# Swapping side chains in a minibinder against a bacterial antitoxin

The target is a bacterial antitoxin.

Target sequence: MAEVTIKIPDDIKDILGEINEMIYVEAVKEIARKKITYVQRRLKEMRKKIAIYEAKYGKSYGEFSQNVPDTLKGHDDWIEWSYLVDIADELAKKIEKLRFLIG

Starting binder: DLLEEAEKKLKKALKKLKKDAKNMSEDEAFRALIKLFRSFHSKFYKKFKSKGSKSDRIRFLKFFKEQMKEFLRFILDKEEEQQ

Predicted starting complex, target first:
Amino acid sequence: MAEVTIKIPDDIKDILGEINEMIYVEAVKEIARKKITYVQRRLKEMRKKIAIYEAKYGKSYGEFSQNVPDTLKGHDDWIEWSYLVDIADELAKKIEKLRFLIG
Amino acid sequence: DLLEEAEKKLKKALKKLKKDAKNMSEDEAFRALIKLFRSFHSKFYKKFKSKGSKSDRIRFLKFFKEQMKEFLRFILDKEEEQQ
Repeated sequence: MAEVTIKIPDDIKDILGEINEMIYVEAVKEIARKKITYVQRRLKEMRKKIAIYEAKYGKSYGEFSQNVPDTLKGHDDWIEWSYLVDIADELAKKIEKLRFLIG
Repeated sequence: DLLEEAEKKLKKALKKLKKDAKNMSEDEAFRALIKLFRSFHSKFYKKFKSKGSKSDRIRFLKFFKEQMKEFLRFILDKEEEQQ
């Protein structure tokens, strides 16, 4: 971890000094809210792609994984579907962490 | 045997990809991983269909899935360190 020093105008410095701690807390929360919105959009995109595979095979990922078609396409689809499921799970966990941060 | 050789080659290629991935976005790293998979899998699938068994093809596929899961964890840990 590294510290960074930046220069700010003196008139802004005085204002920040008067309300500095509350401004930092609200800034962190606002960044977290924007990050949640971005991660939620990514999660929705992953779930749409998962739904395409569900429609293509008429099965859930779990059902498909029990009897993956022994074809090049079936194997490629299973690998991509597996990634989408894994990343969707990680994105959902990230949203929960960010929601905890906001409080 | 044929399965063990394929797994060994894939692990070597994945080790190299992990080094390259340190300078990639998550999307770039994923695309590179899928490209690597398709390259290995097309060769491997063809050879196993003529010289191997269905069981060997499925075992290789599951092996790659496990490698992909580890790769995803590697990429996510890199992102957390940078945040």

Every structure here is computed rather than measured, and every verdict on binding comes from a predicted score for the interface.

## Candidate 1: F37M, R57D, K65R

Problem: How do F37M in binder helix 2 and R57D and K65R in helix 3 affect the starting design, our first parent?

Solution: Predicted affinity falls sharply, and the candidate cannot be placed reliably. In the parent, Phe37 rests on target Asp76 and Ile79, Lys65 on target Trp78 and Ser82, and Arg57 forms a salt bridge with target Asp70. Putting an acid opposite that aspartate may cause repulsion, though no swap is isolated.

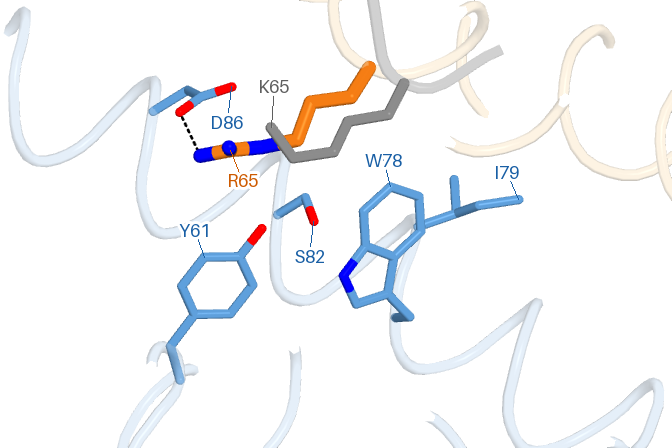
K65R near target Trp78, Ser82 and Asp86, with the old side chain gray, the new one orange and target residues blue. Dashes in these pictures mark polar contacts in a single prediction; some don't hold up in repeat predictions, and the text doesn't count them.

## Candidate 2: Y45H, L61K, R73Q

Problem: What follows from Y45H in binder helix 2 with L61K and R73Q in helix 3?

Solution: Computed binding goes far down, leaving no trustworthy pose. The parent's Tyr45 lies along target Asp70, Thr71, Leu72 and His75, and its Arg73 pairs with target Glu90. Its Leu61 covers target His75, Trp78 and Ile79, a largely nonpolar patch where burying a lysine is plausibly costly.

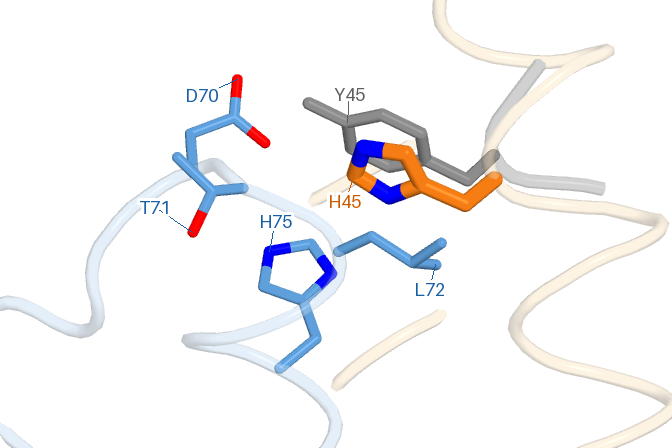
Y45H, laid onto the parent's pose, beside target Asp70, Thr71, Leu72 and His75.

## Candidate 3: F30G, R38K

Problem: How does the binder fare with F30G and R38K, both in helix 2?

Solution: Predicted affinity rises, and this candidate becomes the parent. Binder Phe30 lay against target Tyr83. Glycine hardly reaches it, but binder Leu33 and Ile34 now do, suggesting that removing the ring lets the helix settle differently. Lys38 keeps the arginine's salt bridge to target Glu80 and adds contact with target Asp76, so either swap could contribute.

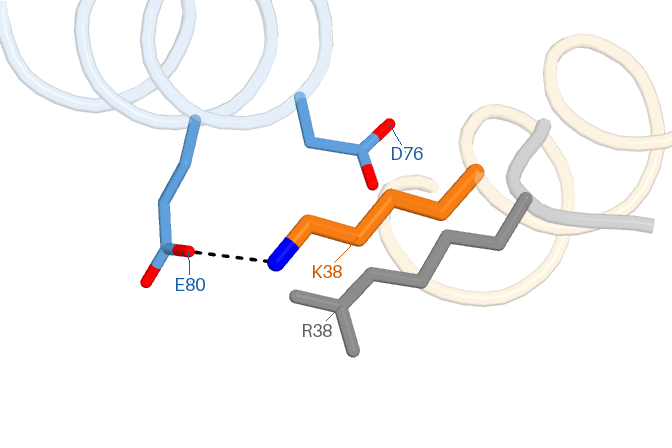
R38K beside target Asp76 and Glu80.

## Candidate 4: E26Q, K38Y, H41V, L61Y

Problem: What do E26Q, K38Y and H41V in binder helix 2 do alongside L61Y in helix 3?

Solution: The set is computed to be very unfavorable, and its pose is uncertain. It removes the charges that paired binder Glu26 with target Arg42 and binder Lys38 with target Glu80. Valine cannot reproduce the hydrogen bond from binder His41 to target His75, and Tyr61 brings a bulky ring to a leucine's site. These costs may add up.

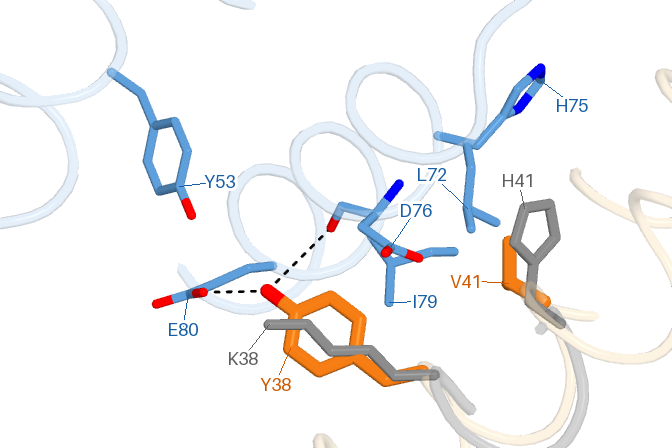
H41V and K38Y near target Leu72, His75, Asp76, Ile79 and Glu80.

## Candidate 5: H41N, M68R, E79D

Problem: Where does H41N in binder helix 2, with M68R and E79D in helix 3, leave the design?

Solution: Computed binding goes up, and all three swaps carry forward. Asn41 trades histidine's hydrogen bond to target His75 for bonds to target Asp76 and the Leu72 backbone. Arg68 lies on target Ser82 and Tyr83 as methionine did, but also hydrogen-bonds to Ser82 and pairs with Asp86. These polar gains apparently outweigh the salt bridge to target Lys94 lost when binder Glu79 shortens.

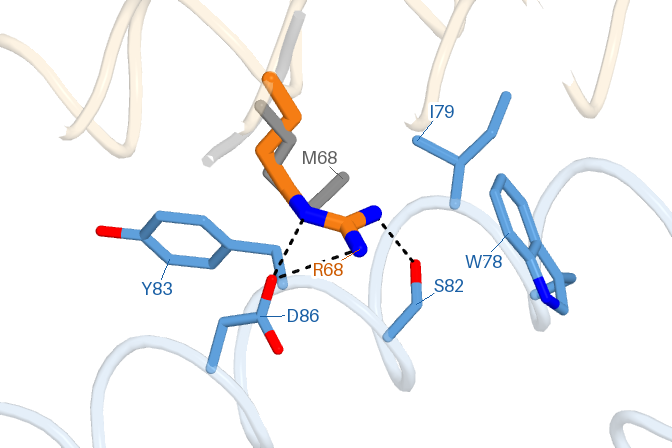
M68R beside target Ile79, Ser82, Tyr83 and Asp86.

## Candidate 6: F37I, F40K, L61F

Problem: What happens when F37I and F40K in binder helix 2 join L61F in helix 3?

Solution: The candidate is far inferior by the score. Ile37 still touches target Ile79, and Phe61 keeps target Trp78 while exchanging His75 for Ile79 and Ser82. Binder Asn41 loses its bond to the target backbone. Neither residue at binder position 40 holds the target, so lysine there might instead disturb the binder's own packing.

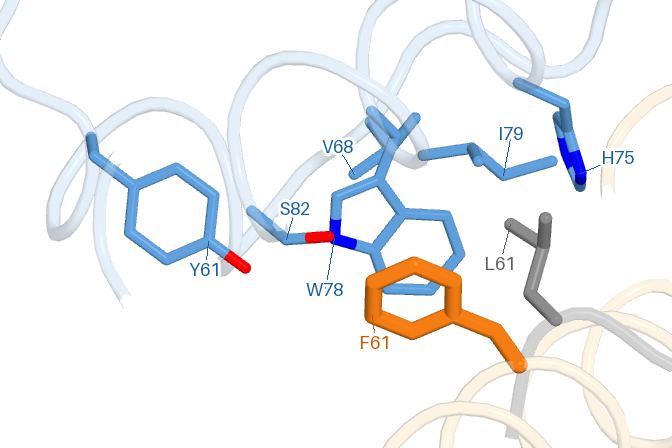
L61F among target His75, Trp78, Ile79 and Ser82.

## Candidate 7: K8E, Y45H, R57Q, K65A

Problem: How do K8E, Y45H, R57Q and K65A, spread over three binder helices, compare with the parent?

Solution: Predicted affinity is essentially level, and the parent stays. His45 and Gln57 give up the bonds that tyrosine and arginine made to target Asp70. Possibly in compensation, His45 hydrogen-bonds to target His75 and the Leu72 backbone, and binder Lys49 reaches the Asp70 backbone. Ala65 still touches target Trp78, while binder position 8 stays off the interface.

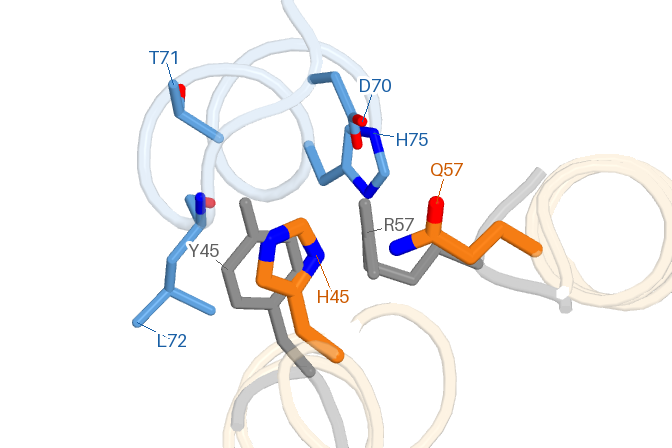
Y45H and R57Q beside target Asp70, Thr71, Leu72 and His75.

## Candidate 8: D27G, I34V, R57Y, L76Q

Problem: What comes of D27G and I34V in binder helix 2 plus R57Y and L76Q in helix 3?

Solution: Computed binding drops steeply. Gly27 and Tyr57 forfeit salt bridges to target Arg42 and Asp70, with the tyrosine resting on target His75 instead. The shorter Val34 no longer reaches target Ile79, and Gln76 leaves target Glu90. With contacts thinning in so many places, the loss is probably shared.

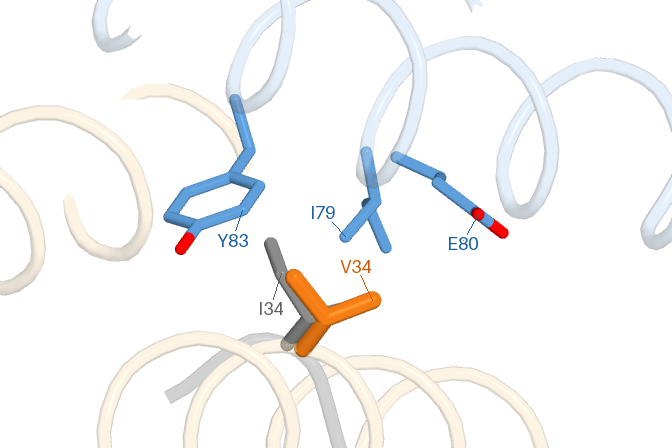
I34V beside target Ile79, Glu80 and Tyr83.

## Candidate 9: D27Y, N41Y, R57L, F64Y

Problem: How does the binder take D27Y and N41Y in helix 2 with R57L and F64Y in helix 3?

Solution: A large fall in predicted affinity results. Tyr27 and Leu57 cannot maintain the salt bridges to target Arg42 and Asp70. Tyr41 bonds to target His75 in place of asparagine's two partners. Binder Phe64 sat against target Trp78 and Ile79, whereas Tyr64 only grazes Ile79, perhaps because its hydroxyl suits that greasy surface poorly.

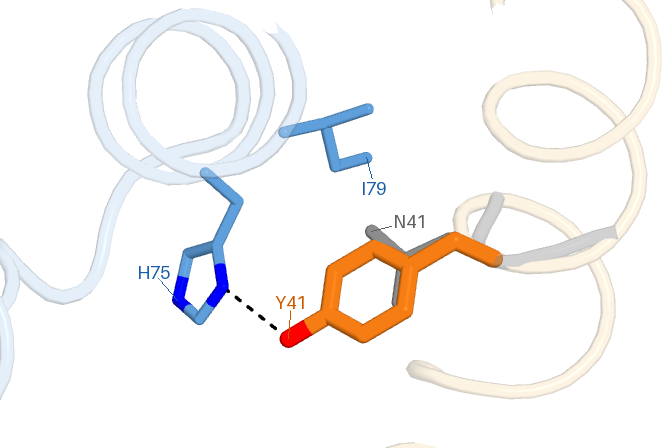
N41Y near target His75 and Ile79, with the old binder laid onto the new pose.

## Candidate 10: Y45H, L61F

Problem: What is the effect of pairing Y45H in binder helix 2 with L61F in helix 3?

Solution: The pair is computed to be unfavorable. His45 again trades tyrosine's hold on target Asp70 for bonds to target His75 and the Leu72 backbone. Phe61 keeps target His75 and Trp78 and adds Val68. Since Y45H was tolerated in candidate 7, suspicion falls on the larger Phe61, although the accompanying swaps differ.

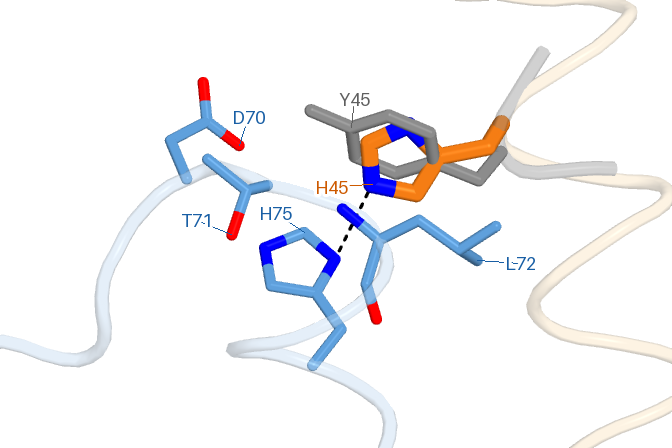
Y45H beside target Asp70, Thr71, Leu72 and His75.

## Candidate 11: D27V, R57L, F64L

Problem: What do D27V in binder helix 2 and R57L and F64L in helix 3 achieve?

Solution: Predicted affinity falls. Val27 touches target Arg42 without pairing with its charge, and Leu57 moves from target Asp70 to His75, though binder Lys49 takes over that salt bridge. Leu64 retains phenylalanine's partners, target Trp78 and Ile79. The missing charge at binder position 27 is one plausible cost.

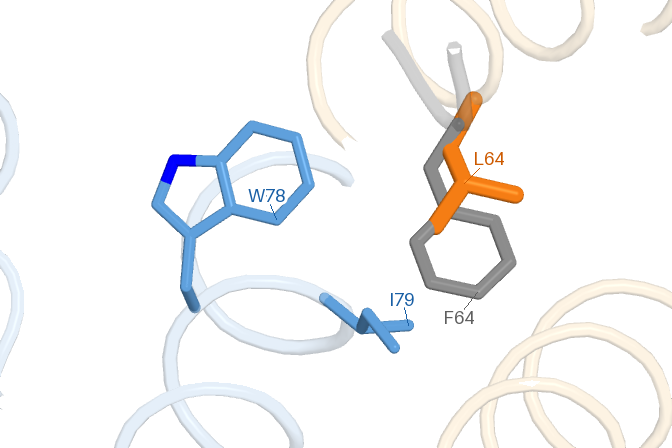
F64L against target Trp78 and Ile79.

## Candidate 12: D27W, G30V, I34W

Problem: How does binder helix 2 respond to D27W, G30V and I34W?

Solution: By the score, this candidate is greatly inferior. Trp27 lies on target Arg42 and Ile87 and hydrogen-bonds to Tyr38, but binder positions 26 and 27 both lose their salt bridges to Arg42. Val30 presses on target Tyr83, while Trp34 and binder Phe37 lose target Ile79. The added bulk may push the helix out of place.

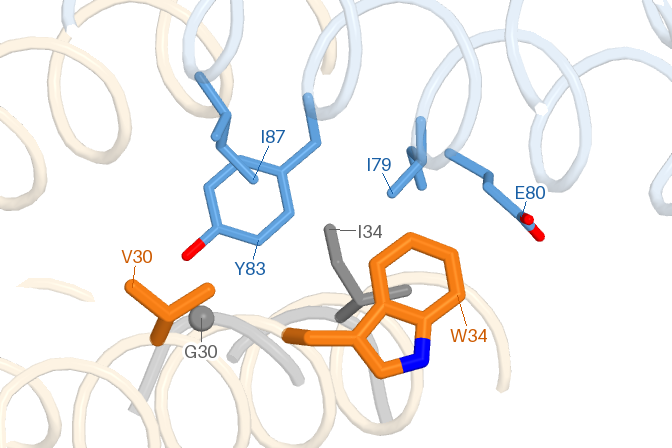
I34W and G30V near target Ile79, Glu80, Tyr83 and Ile87.

## Candidate 13: D27N, G30Q, Y45Q

Problem: What happens with three amides, D27N, G30Q and Y45Q, in binder helix 2?

Solution: Computed binding goes down markedly. Neutral Asn27 only brushes target Arg42, and Gln45 keeps target Leu72 and His75 but lets go of the Asp70–Thr71 loop. Gln30 gains a hydrogen bond to target Tyr83, yet binder Ile34 loses target Ile79 and Glu80, again suggesting that filling position 30 displaces its neighbors.

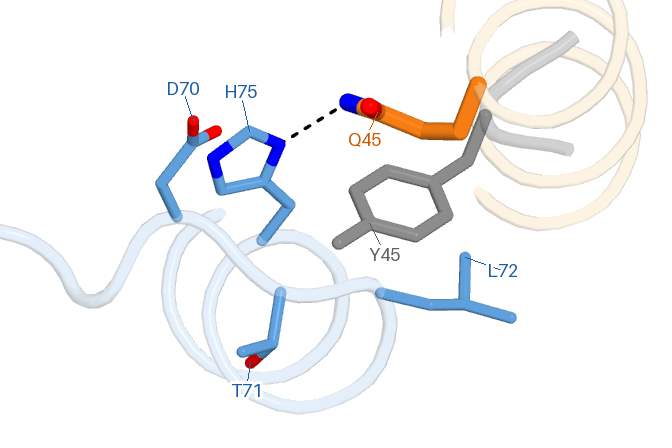
Y45Q beside target Asp70, Thr71, Leu72 and His75.

## Candidate 14: D27E, S42A, L72I, E80D

Problem: How do D27E and S42A in binder helix 2 combine with L72I and E80D in helix 3?

Solution: The candidate is superior by the score and becomes the parent. Glu27 keeps the salt bridge to target Arg42 and now also lies against it, despite approaching target Glu45. Ile72 extends leucine's contact with target Tyr83 to Asp86, Ile87 and Glu90. Asp80 pairs with target Lys94, which glutamate did not steadily reach. Ala42, like serine, just skims target Leu72. No single swap can claim the gain.

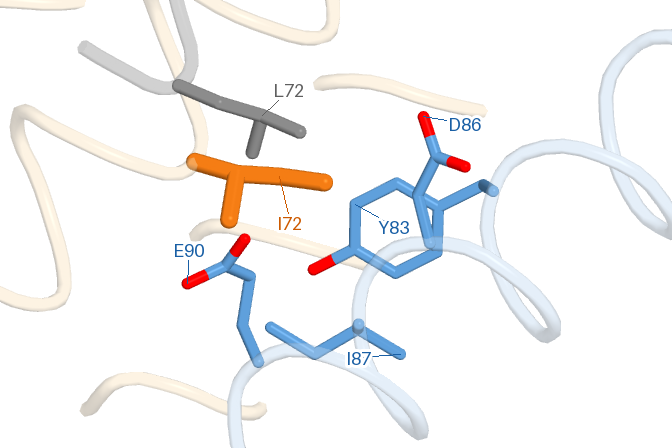
L72I against target Tyr83, Asp86, Ile87 and Glu90.

## Candidate 15: E26L, F37I

Problem: What do E26L and F37I, both in binder helix 2, do to this parent?

Solution: Predicted affinity falls a long way. Leu26 touches target Arg42 but cannot form glutamate's salt bridge. Ile37 keeps target Ile79, yet, as in candidate 6, binder Ile34 loses target Glu80 and binder Asn41 loses its bond to the target backbone. The phenylalanine ring may help seat this helix.

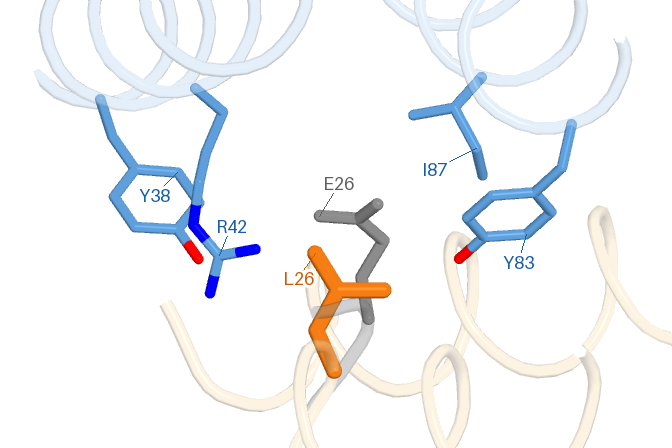
E26L near target Tyr38, Arg42, Tyr83 and Ile87.

## Candidate 16: E27D, N41P, Y45H, D80T

Problem: What results from E27D, N41P and Y45H in binder helix 2 with D80T in helix 3?

Solution: These swaps are computed to be strongly unfavorable. Pro41 touches target His75 but loses both of asparagine's hydrogen bonds, and proline tends to kink helices. That may explain why His45, one turn along, scarcely meets the target. Asp27 still pairs with target Arg42, while Thr80 reduces the salt bridge with target Lys94 to a hydrogen bond.

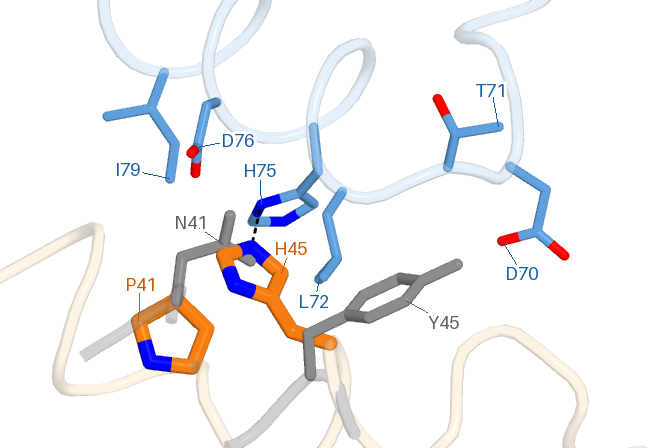
Y45H and N41P near target Asp70, Leu72, His75, Asp76 and Ile79.

## Candidate 17: F37I, Y45H

Problem: How does the design fare with F37I and Y45H together in binder helix 2?

Solution: Computed binding goes down heavily. His45 touches target Thr71, Leu72 and His75 but makes none of tyrosine's hydrogen bonds. Ile37 remains on target Ile79, while binder Ile34 and Asn41 lose the same contacts as in the other F37I candidates. That recurrence implicates F37I, though it is never tested alone.

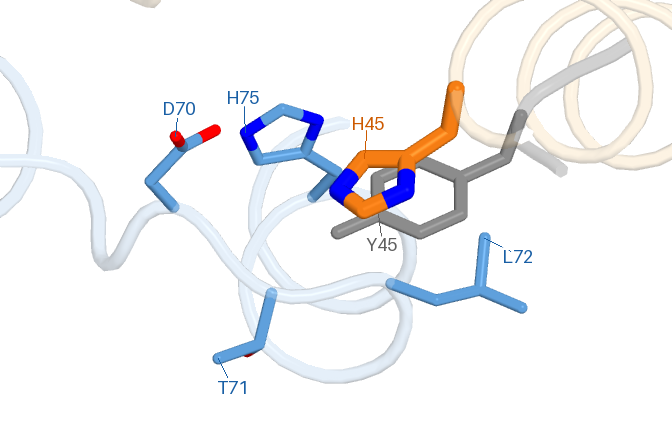
Y45H beside target Asp70, Thr71, Leu72 and His75.

## Candidate 18: E26Q, E27R

Problem: What is the effect of the adjacent swaps E26Q and E27R in binder helix 2?

Solution: Predicted affinity falls. Both parent glutamates paired with target Arg42. Gln26 now offers it only a hydrogen bond, and Arg27 brings a positive charge close by. Arg27 does gain a salt bridge to target Glu45, but this seems too little to repay the two lost.

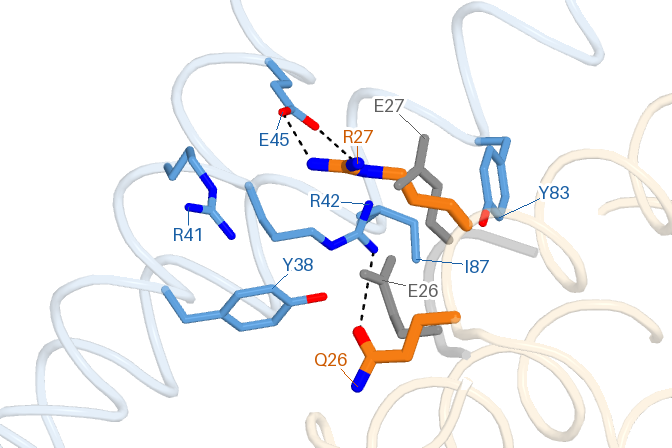
E27R and E26Q near target Tyr38, Arg42 and Glu45.

## What this target wants

Candidate 14 is the best design overall, with a confidently modelled interface and predicted affinity far above the start. It carries D27E, F30G, R38K, H41N, S42A, M68R, L72I, E79D and E80D.

Final binder: DLLEEAEKKLKKALKKLKKDAKNMSEEEAGRALIKLFKSFNAKFYKKFKSKGSKSDRIRFLKFFKEQRKEFIRFILDKDDEQQ

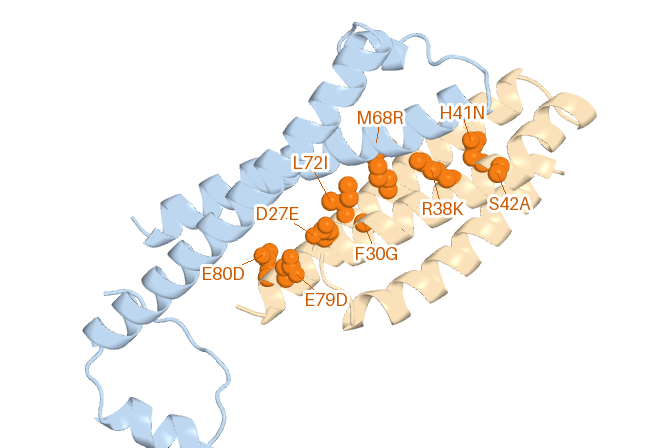
The final complex, with the target pale blue, the binder pale orange and side chains that differ from the start as orange spheres.

The predictions favor a nonpolar center, with binder Phe37, Leu61 and Phe64 covering target Trp78 and Ile79, and binder Leu33, Ile34 and Ile72 around target Tyr83. Glycine at binder position 30 appears to leave room for this packing.

Around that center they favor matched charges: binder acids at 26 and 27 for target Arg42 and at 80 for target Lys94, and binder bases at 38 for target Glu80 and at 68 for target Asp86. Binder Asn41, Tyr45 and Arg57 hold the target's stretch from Asp70 to Asp76 through polar bonds, though the latter two prove replaceable in one combination.

Because swaps always come in groups, the cautions are inferences. The predictions favor keeping the acids facing target Arg42 and the ring at binder position 37, while avoiding bulk at binder position 30, proline at 41, and charged or aromatic residues at 61.